An antibody Fv against a Bacillales head-tail adaptor protein

The surface that the binder covered on this head-tail adaptor protein from Bacillales was a patch of strands and loops, with acidic and basic side chains scattered among nonpolar ones. Every structure and binding verdict below came from computation, not experiment.

The target sequence: MRQFRFAGVVRKYFRPYTLVRDNGGNYVKGKWVPNEPERVQRSGSIQPISASLRATEGGNYTETDRMLYTTATHTTGEVIEYLDVQYTVNESPERDYSDINQYLLRKVVANAPI

The starting heavy and light chains: VH: QVQLTESGPGLVAPSQSLSITCTVSGFSLTDSAVHWVRQPPGKGLEWLVVIYSSGNKYYNSALKSRLSISKDNSKSQVFLKMNSLQTDDTAMYYCARTSDEDYWGQGTTLTVSS VL: DIELTQSPATLSVTPGDSVSLSCRASQSISGFLHWYQQKSHESPRLLIKYATDLESGIPSRFSGSGSGTDFTLSINSVETEDFGMYFCQQSGSYTRTFGGGTKLEIK

A model of the two together, with the target as the first chain:
């Protein structure tokens, strides 16, 4: 039976981050013109991937991956921004704390040519 | 060591176009956003534009019709263009990266004078 | 765009005084407010990010508070190197804006 761990210490490291959401758009002269994406404040801790997880999961993680700990709920594929870096939200293979959500963040890289 | 360096024409006549380059080192443009900010002599700071690592761009609303930004990730360069220059575009122009640590270039002066 | 109003425009103080600088946003920006210092002939320098987080290397006499629309930069016991311009900047919108600045000068 796994021991419960509680996020009291992690919560003191919570900082603002932005959820970037689609904000609809309008037709202008028959063309769809999307609105600027909505920025929604969230609070959480964004940390490097832990040494234990890197050791266990080997090549599944890159140096730029992050782990998000938050009370907010996210779905895979959502975009968040932290310190001017954008990430896609992915499911975490682990859950370190019983009382907060945890997500793997993969950095959005520059668009491919063409 | 992170460094940003602006280079530009110095003196430009009214109605012409500005082209300024920010050359970066110590980090990759695929990892960080870059901002342009200007400061008229003896006046405050005016934010102009950001380009994200993804290539997404957002402009100062009042200047959007005259501004464009682009980058070349392989050359570590960010390019700012401003059309239809007037004398009140005279300013110091800075590029900056504001993620984990704040880095600003030294700035380059633009004088718009007939 | 989100307008930032800084007050006062000028603060004249004696070294050792404690001061507060105000920044008010035209709409809620939650905690997405940053404070910069600029001395003559220098590039701006980040002091406080996200309303309250002291930037690395910045003295602990600087602190930030506020959320939503009302924000404060506090300097406990001003030192001679603190004189200069102070700007707030918001990142609650993609279109960032700066406040008009507060000049901190020796009395």
């Amino acid at each position: 039976m796994r021991q419960f761990r509680f996020a009291g210490v992690v919560r003191k490291y919570f900082r603002p981050y932005t959820l970037v959401r689609d904000n609809g758009g309008n037709y202008v002269k028959g063309k769809w013109v999307p609105n600027e994406p909505e920025r929604v404040q969230r609070s959480g801790s964004i940390q490097p991937i832990s040494a234990s997880l890197r050791a266990t999961e080997g090549g599944n993680y890159t140096e730029t991956d992050r782990m998000l700990y938050t009370t907010a709920t996210h779905t895979t594929g959502e975009v968040i921004e932290y310190l001017d870096v954008q990430y896609t939200v992915n499911e975490s293979p682990e859950r370190d704390y019983s009382d907060i959500n945890q997500y793997l963040l993969r950095k959005v890289v520059a668009n491919a040519p063409i | 060591q992170v460094q940003l360096t602006e280079s530009g024409p110095g003196l430009v006549a009214p109605s012409q176009s500005l082209s300024i380059t920010c050359t970066v080192s110590g980090f990759s443009l695929t990892d960080s956003a870059v901002h342009w900010v200007r400061q008229p002599p003896g006046k405050g700071l005016e934010w102009l534009v950001v380009i994200y690592s993804s290539g997404n761009k957002y402009y100062n609303s009042a200047l959007k019709s005259r501004l464009s930004i682009s980058k070349d990730n392989s050359k570590s360069q960010v390019f700012l263009k401003m059309n239809s220059l007037q004398t009140d575009d005279t300013a110091m122009y800075y590029c900056a990266r504001t993620s984990d640590e704040d880095y600003w270039g030294q700035g380059t002066t633009l004088t718009v004078s007939s | 765009d989100i307008e930032l109003t800084q007050s006062p425009a000028t603060l004249s103080v004696t070294p050792g005084d404690s001061v507060s600088l105000s920044c008010r946003a035209s709409q809620s920006i939650s905690g997405f407010l940053h404070w910069y210092q600029q001395k003559s002939h220098e590039s701006p320098r980040l002091l406080i990010k996200y309303a309250t987080d002291l930037e690395s290397g910045i003295p602990s006499r600087f602190s930030g508070s506020g959320s939503g629309t009302d924000f404060t930069l506090s300097i406990n016991s001003v030192e001679t190197e603190d004189f200069g311009m102070y700007f707030c900047q918001q990142s609650g919108s993609y279109t960032r804006t700066f406040g008009g600045g507060t000049k901190l000068e020796i009395k």

Numbering runs sequentially along each chain rather than following an antibody scheme. At the start, heavy-chain CDR loops met target E81, L83, D84, Q86 and K107. Light-chain loops covered target R15 to T18 and E36 to Q41, and also reached E81 and D84. A script chose the mutations, and each mutant was built on and compared with the current lead, initially the starting design.

Introduced into the current lead, heavy-chain H35R + D100I with light-chain F32T produced a large predicted loss in binding. No reliable pose emerged. Heavy-chain H35 had hydrogen-bonded to target D84, heavy-chain D100 had rested against target L83, and light-chain F32 had lain on target T18 and Q41. Crowding by arginine or loss of the ring could have been responsible.

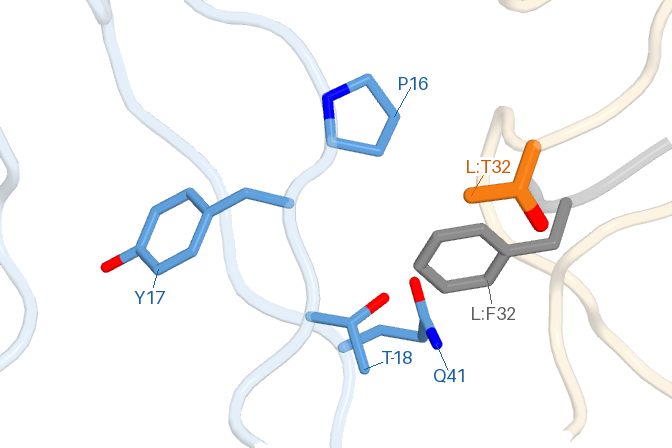
Light-chain F32T near target P16, Y17, T18 and Q41, with the old side chain gray, the new one orange and target residues blue. Here and below, any dashes link polar atoms that lie close in one sampled model; the text counts only contacts that most of the models share.

According to the prediction, light-chain S91L made the binder no better or worse at holding the target. This CDR-L3 residue hydrogen-bonded to target R39 through its backbone, and leucine did the same. A backbone bond can survive a change of side chain, which probably explains the tolerance. The lead stayed.

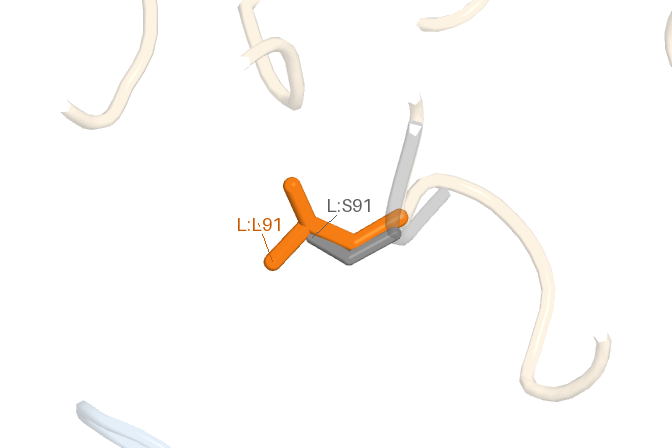
Light-chain S91L, with no target residue close enough to draw.

With light-chain F32L + R96Y swapped in, the binder ended up far weaker in the model. It had no trustworthy pose. Light-chain R96 in CDR-L3 had formed salt bridges with target E81 and D84, despite lying near the like-charged target R39. Tyrosine cannot supply that charge, and leucine lacks the flat face of light-chain F32, so either change could have hurt.

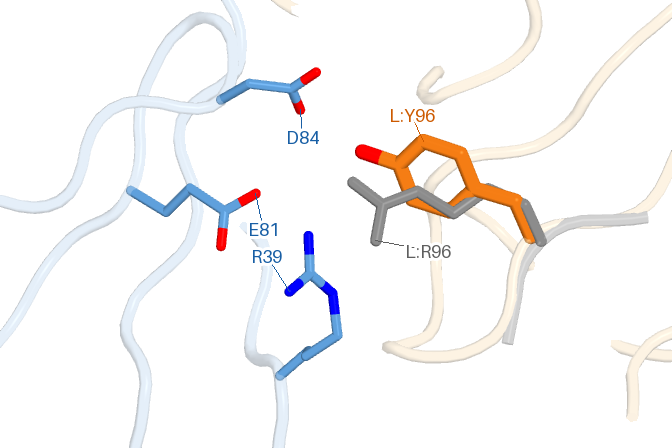
Light-chain R96Y laid onto the earlier pose, with target R39, E81 and D84.

As for heavy-chain A33G, it was predicted to bind the target worse. The alanine methyl in CDR-H1 had sat against target D84. Glycine made no lasting contact, and the binder adopted a different pose. Even that small group seemed to help seat the loop, perhaps also because glycine loosens a backbone.

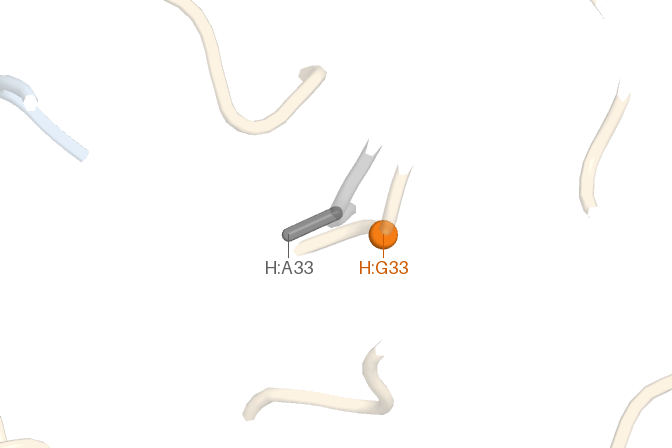
Heavy-chain A33G, with the old binder laid onto the new pose and no target residue close enough to draw.

The effect of heavy-chain Y58N with light-chain S91D + G92R was reduced predicted binding. Light-chain D91 added a salt bridge to target R39, and light-chain R92 bonded to that residue's backbone. However, heavy-chain N58 gave up the tyrosine's faint touch on target E36 and P37, light-chain Y94 left target R39, and light-chain R96 lost its bridge to target D84. The new polar contacts apparently did not repay those losses.

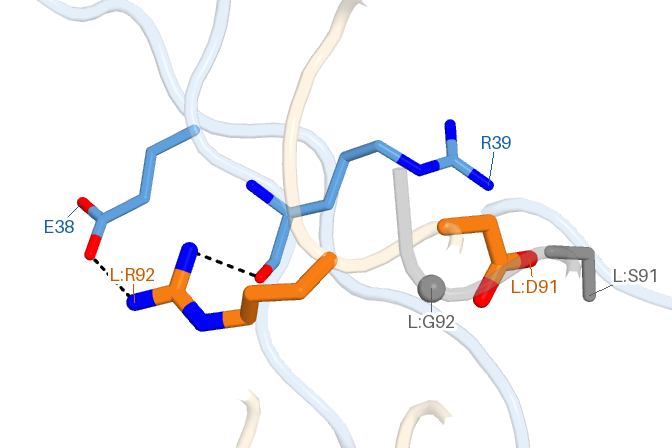
Light-chain S91D + G92R with target E38 and R39.

With heavy-chain S99P, predicted binding came out about equal to the current lead's. Proline in CDR-H3 lost the serine's contact with target L83. Heavy-chain H35 and light-chain D53 and R96 each lost a polar contact, and heavy-chain D100 neared the like-charged target D84, while light-chain F32 and Y94 gained contacts with target R39. The contacts did not readily explain the tie, and the lead was kept.

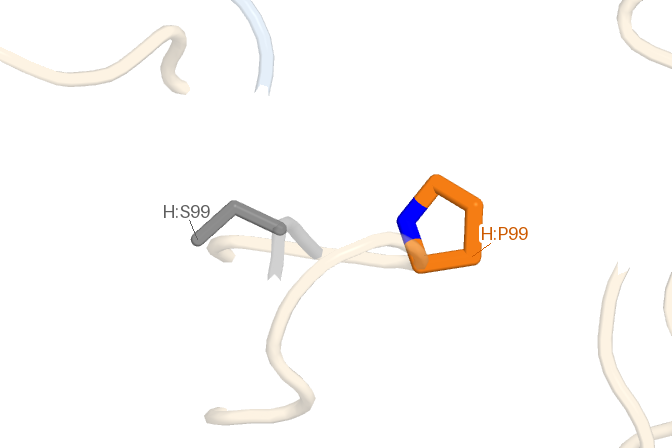
Heavy-chain S99P, with the old binder laid onto the new pose and no target residue close enough to draw.

Once introduced, heavy-chain S53R + D100E caused a steep loss in computed binding. The model could not place this mutant with confidence. Heavy-chain S53 in CDR-H2 had only grazed target V108 and A110, a nonpolar spot that may not suit a long charged arginine. Glutamate also lengthened the acid beside target L83, possibly bringing it toward target D84.

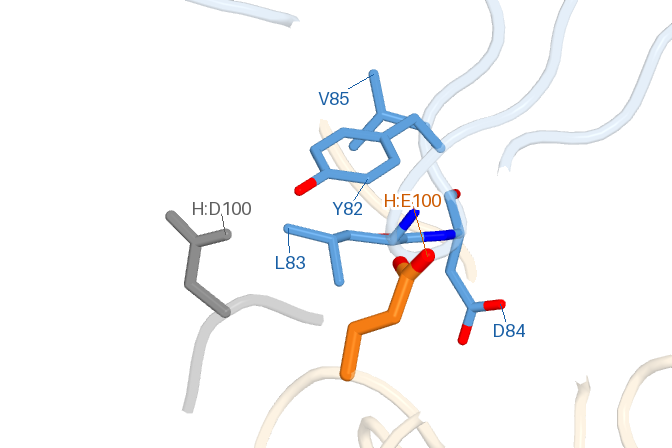
Heavy-chain D100E laid onto the earlier pose, with target Y82, L83, D84 and V85.

The prediction was that heavy-chain Y52K with light-chain D53E + Y94N made the binder much worse at holding the target. No dependable pose was found. Heavy-chain Y52 had hydrogen-bonded to target E81 and lain against E81 and Q86, a double role that flexible lysine would struggle to copy. Light-chain D53 had paired with target R15, and light-chain Y94 had covered target E36, P37 and R39.

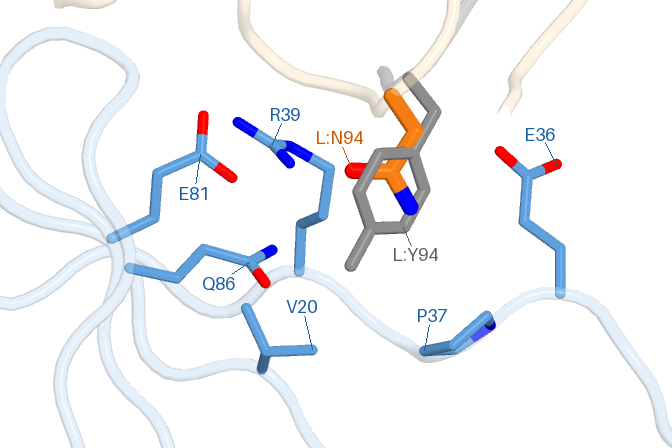
Light-chain Y94N laid onto the earlier pose, with target V20, E36, P37, R39, E81 and Q86.

Swapping in heavy-chain A33K left a far weaker predicted binder. A lysine near target D84 might look like a ready salt bridge, but no convincing pose formed. Together with the glycine result, this suggested a tight space that held a methyl group and had no room for a long side chain.

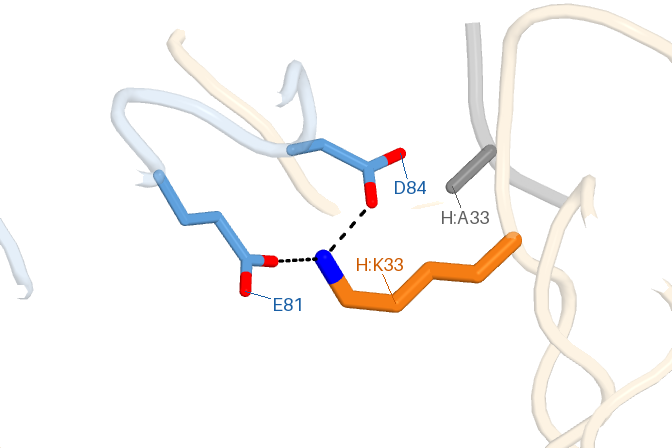
Heavy-chain A33K with target E81 and D84.

Light-chain Y94N, now on its own, was predicted to bind about the same. Asparagine stayed against target R39 and hydrogen-bonded to the backbone of target P37. Heavy-chain Y58 settled onto P37, while heavy-chain A33 and S99 and light-chain F32 each shed a contact. The lead was unchanged, and the earlier failure involving this mutation more likely arose from its partners or the combination.

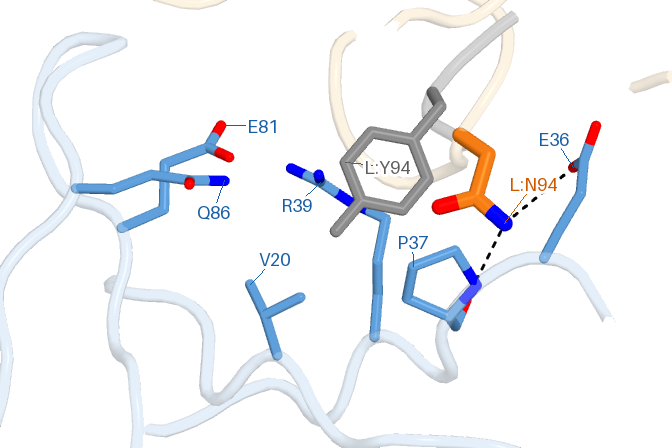
Light-chain Y94N with target V20, E36, P37, R39, E81 and Q86.

Under heavy-chain D31E + Y52N with light-chain G31A, modelled binding fell sharply. The pose was too uncertain to read. Heavy-chain D31 had formed a salt bridge with target K107, and light-chain G31 had brushed target Q41. Both changes there were modest, whereas heavy-chain Y52 again lost its ring, making it the likeliest suspect, though it was not tested alone.

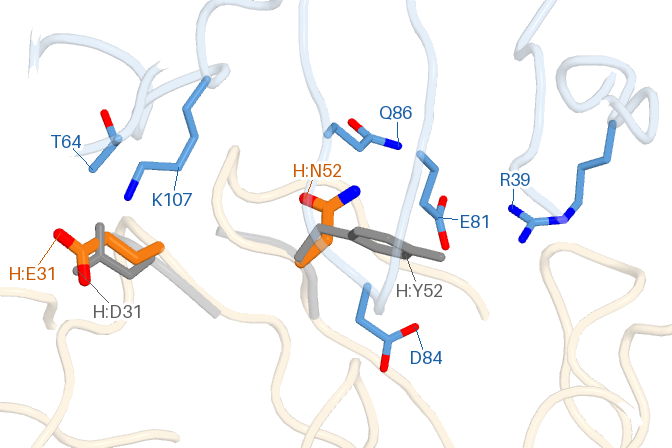
Heavy-chain Y52N + D31E laid onto the earlier pose, with target R39, T64, E81, D84, Q86 and K107.

With light-chain Y94W + T95Q, predicted binding came out stronger than the current lead's. Tryptophan kept the tyrosine's contacts with target E36, P37 and R39, reached target V20 and hydrogen-bonded to the P37 backbone. Glutamine turned the threonine's marginal approach to target E36 into a hydrogen bond. The broader ring and longer amide plausibly both helped, and this mutant became the lead.

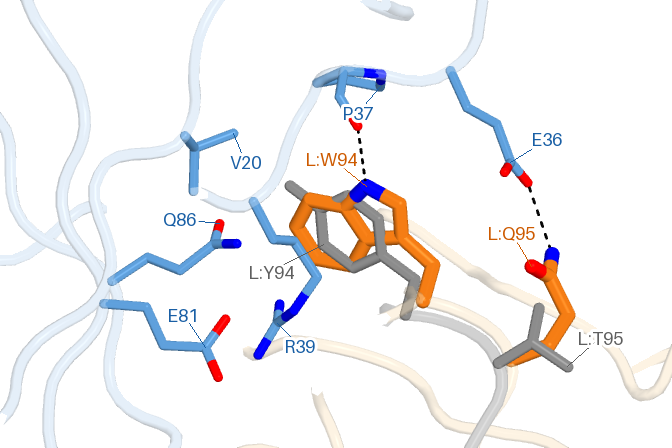
Light-chain Y94W + T95Q with target V20, E36, P37, R39, E81 and Q86.

Added to that lead, heavy-chain D31N with light-chain G31T produced no net change in predicted binding. Asparagine replaced the salt bridge and packing against target K107 with a hydrogen bond. Threonine kept the glycine's backbone bond to target Q41 and added another hydrogen bond. The changes may have cancelled or each mattered little, and neither was kept.

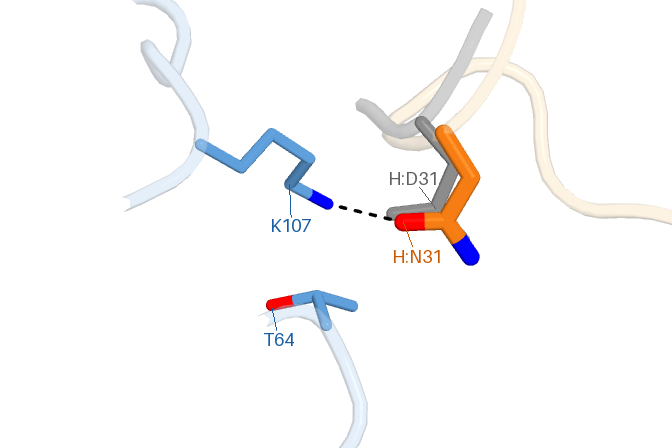
Heavy-chain D31N with target T64 and K107.

According to the model, heavy-chain T98R made the binder better at holding the target. The CDR-H3 threonine had hydrogen-bonded to target D84, and arginine formed a salt bridge there instead. Unlike heavy-chain position 33, this site apparently had room to present a positive charge to the same acid. The mutation was carried forward.

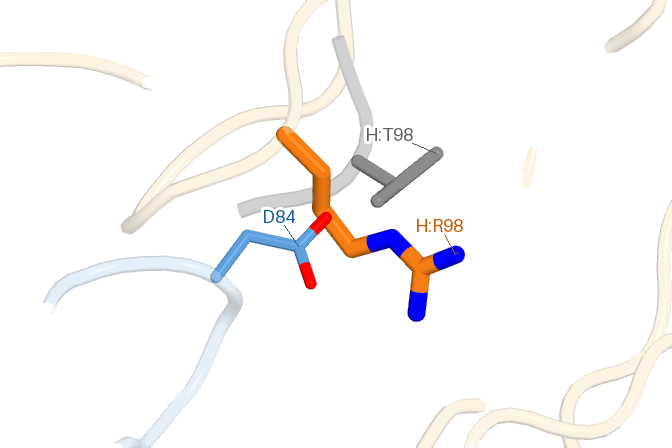
Heavy-chain T98R with target D84.

With heavy-chain D31Q and light-chain Y50K + S93Y swapped in, the binder ended up much weaker by prediction. No credible pose remained. Light-chain Y50 in CDR-L2 had lain across target P16, Y82 and L83 and bonded to the L83 backbone. Lysine would fit that largely nonpolar patch poorly. Still, changing heavy-chain D31, against target K107, or enlarging light-chain S93, beside target R39, could have contributed.

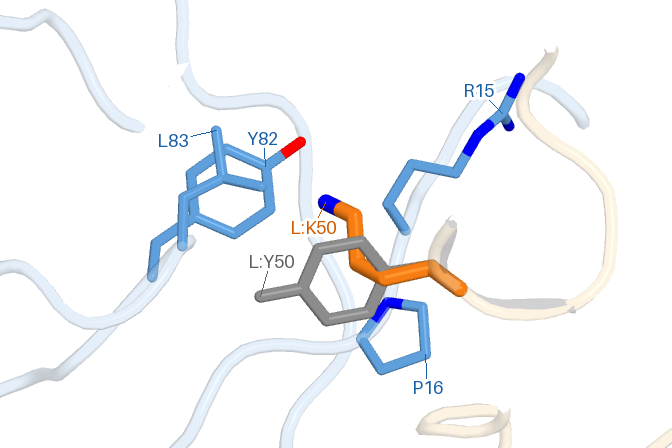
Light-chain Y50K laid onto the earlier pose, with target R15, P16, Y82 and L83.

The mutant with heavy-chain D31E + Y58R and light-chain R96Q was expected to bind worse. Heavy-chain R58 traded packing on target E36 for a salt bridge, but light-chain Q95 lost its bond to that acid. Heavy-chain E31 only skimmed target V85 and K107, though heavy-chain T30 gained a backbone bond to K107. Probably more costly, light-chain Q96 kept neither bridge to target E81 and D84.

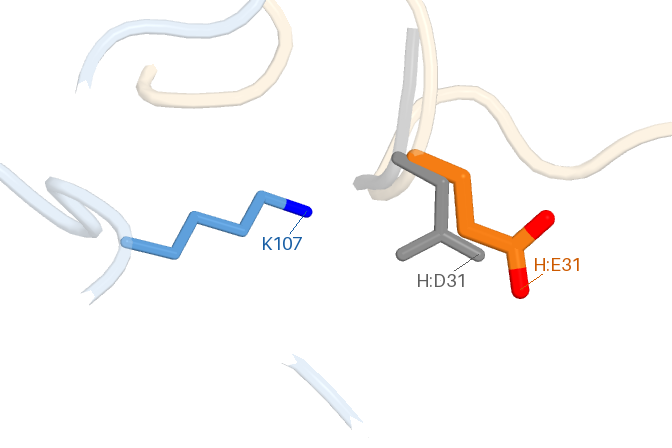
Heavy-chain D31E with target K107, the old binder laid onto the new pose.

The effect of heavy-chain D31E + S32Y + S99A was improved predicted binding. Heavy-chain S32 had made no stable contact, whereas tyrosine lay on target V85 and hydrogen-bonded to target K107. Glutamate extended the packing from K107 to target V109, and alanine, like serine, only grazed target L83 and V85. The new ring was a plausible contributor, but was not isolated. All three mutations were kept.

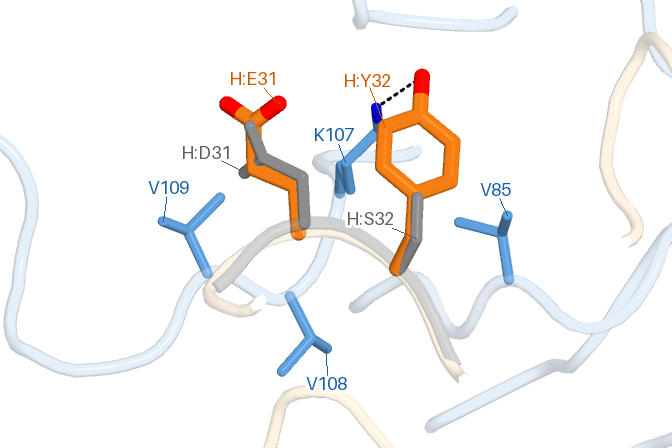
Heavy-chain D31E + S32Y with target V85, K107, V108 and V109.

That mutant was the best design overall, with a confidently modelled interface and far stronger predicted binding than the start. It carried heavy-chain D31E + S32Y + T98R + S99A and light-chain Y94W + T95Q.

Its sequences: VH: QVQLTESGPGLVAPSQSLSITCTVSGFSLTEYAVHWVRQPPGKGLEWLVVIYSSGNKYYNSALKSRLSISKDNSKSQVFLKMNSLQTDDTAMYYCARRADEDYWGQGTTLTVSS VL: DIELTQSPATLSVTPGDSVSLSCRASQSISGFLHWYQQKSHESPRLLIKYATDLESGIPSRFSGSGSGTDFTLSINSVETEDFGMYFCQQSGSWQRTFGGGTKLEIK

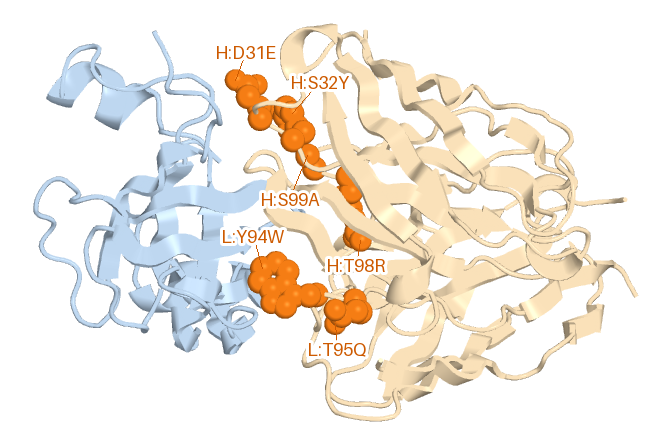
The final complex, with the target pale blue, the binder pale orange and side chains that differ from the start as orange spheres.

For this target, the predictions favored meeting its acidic E81 and D84 with arginines at heavy-chain 98 and light-chain 96, supported by hydrogen bonds from heavy-chain H35 and Y52. They favored aromatic rings around that center: light-chain F32 and Y50 over target P16 and its neighbors, light-chain W94 across target V20, P37 and R39, and heavy-chain Y32 on target V85. At the edges, light-chain Q95 supplied an amide for target E36, and light-chain D53 an acid for target R15.

They disfavored both glycine and lysine in place of heavy-chain A33. Every mutant replacing heavy-chain Y52 or light-chain F32, Y50 or R96 also fared worse, although always alongside other mutations. New salt bridges were best avoided where they came at the expense of established contacts.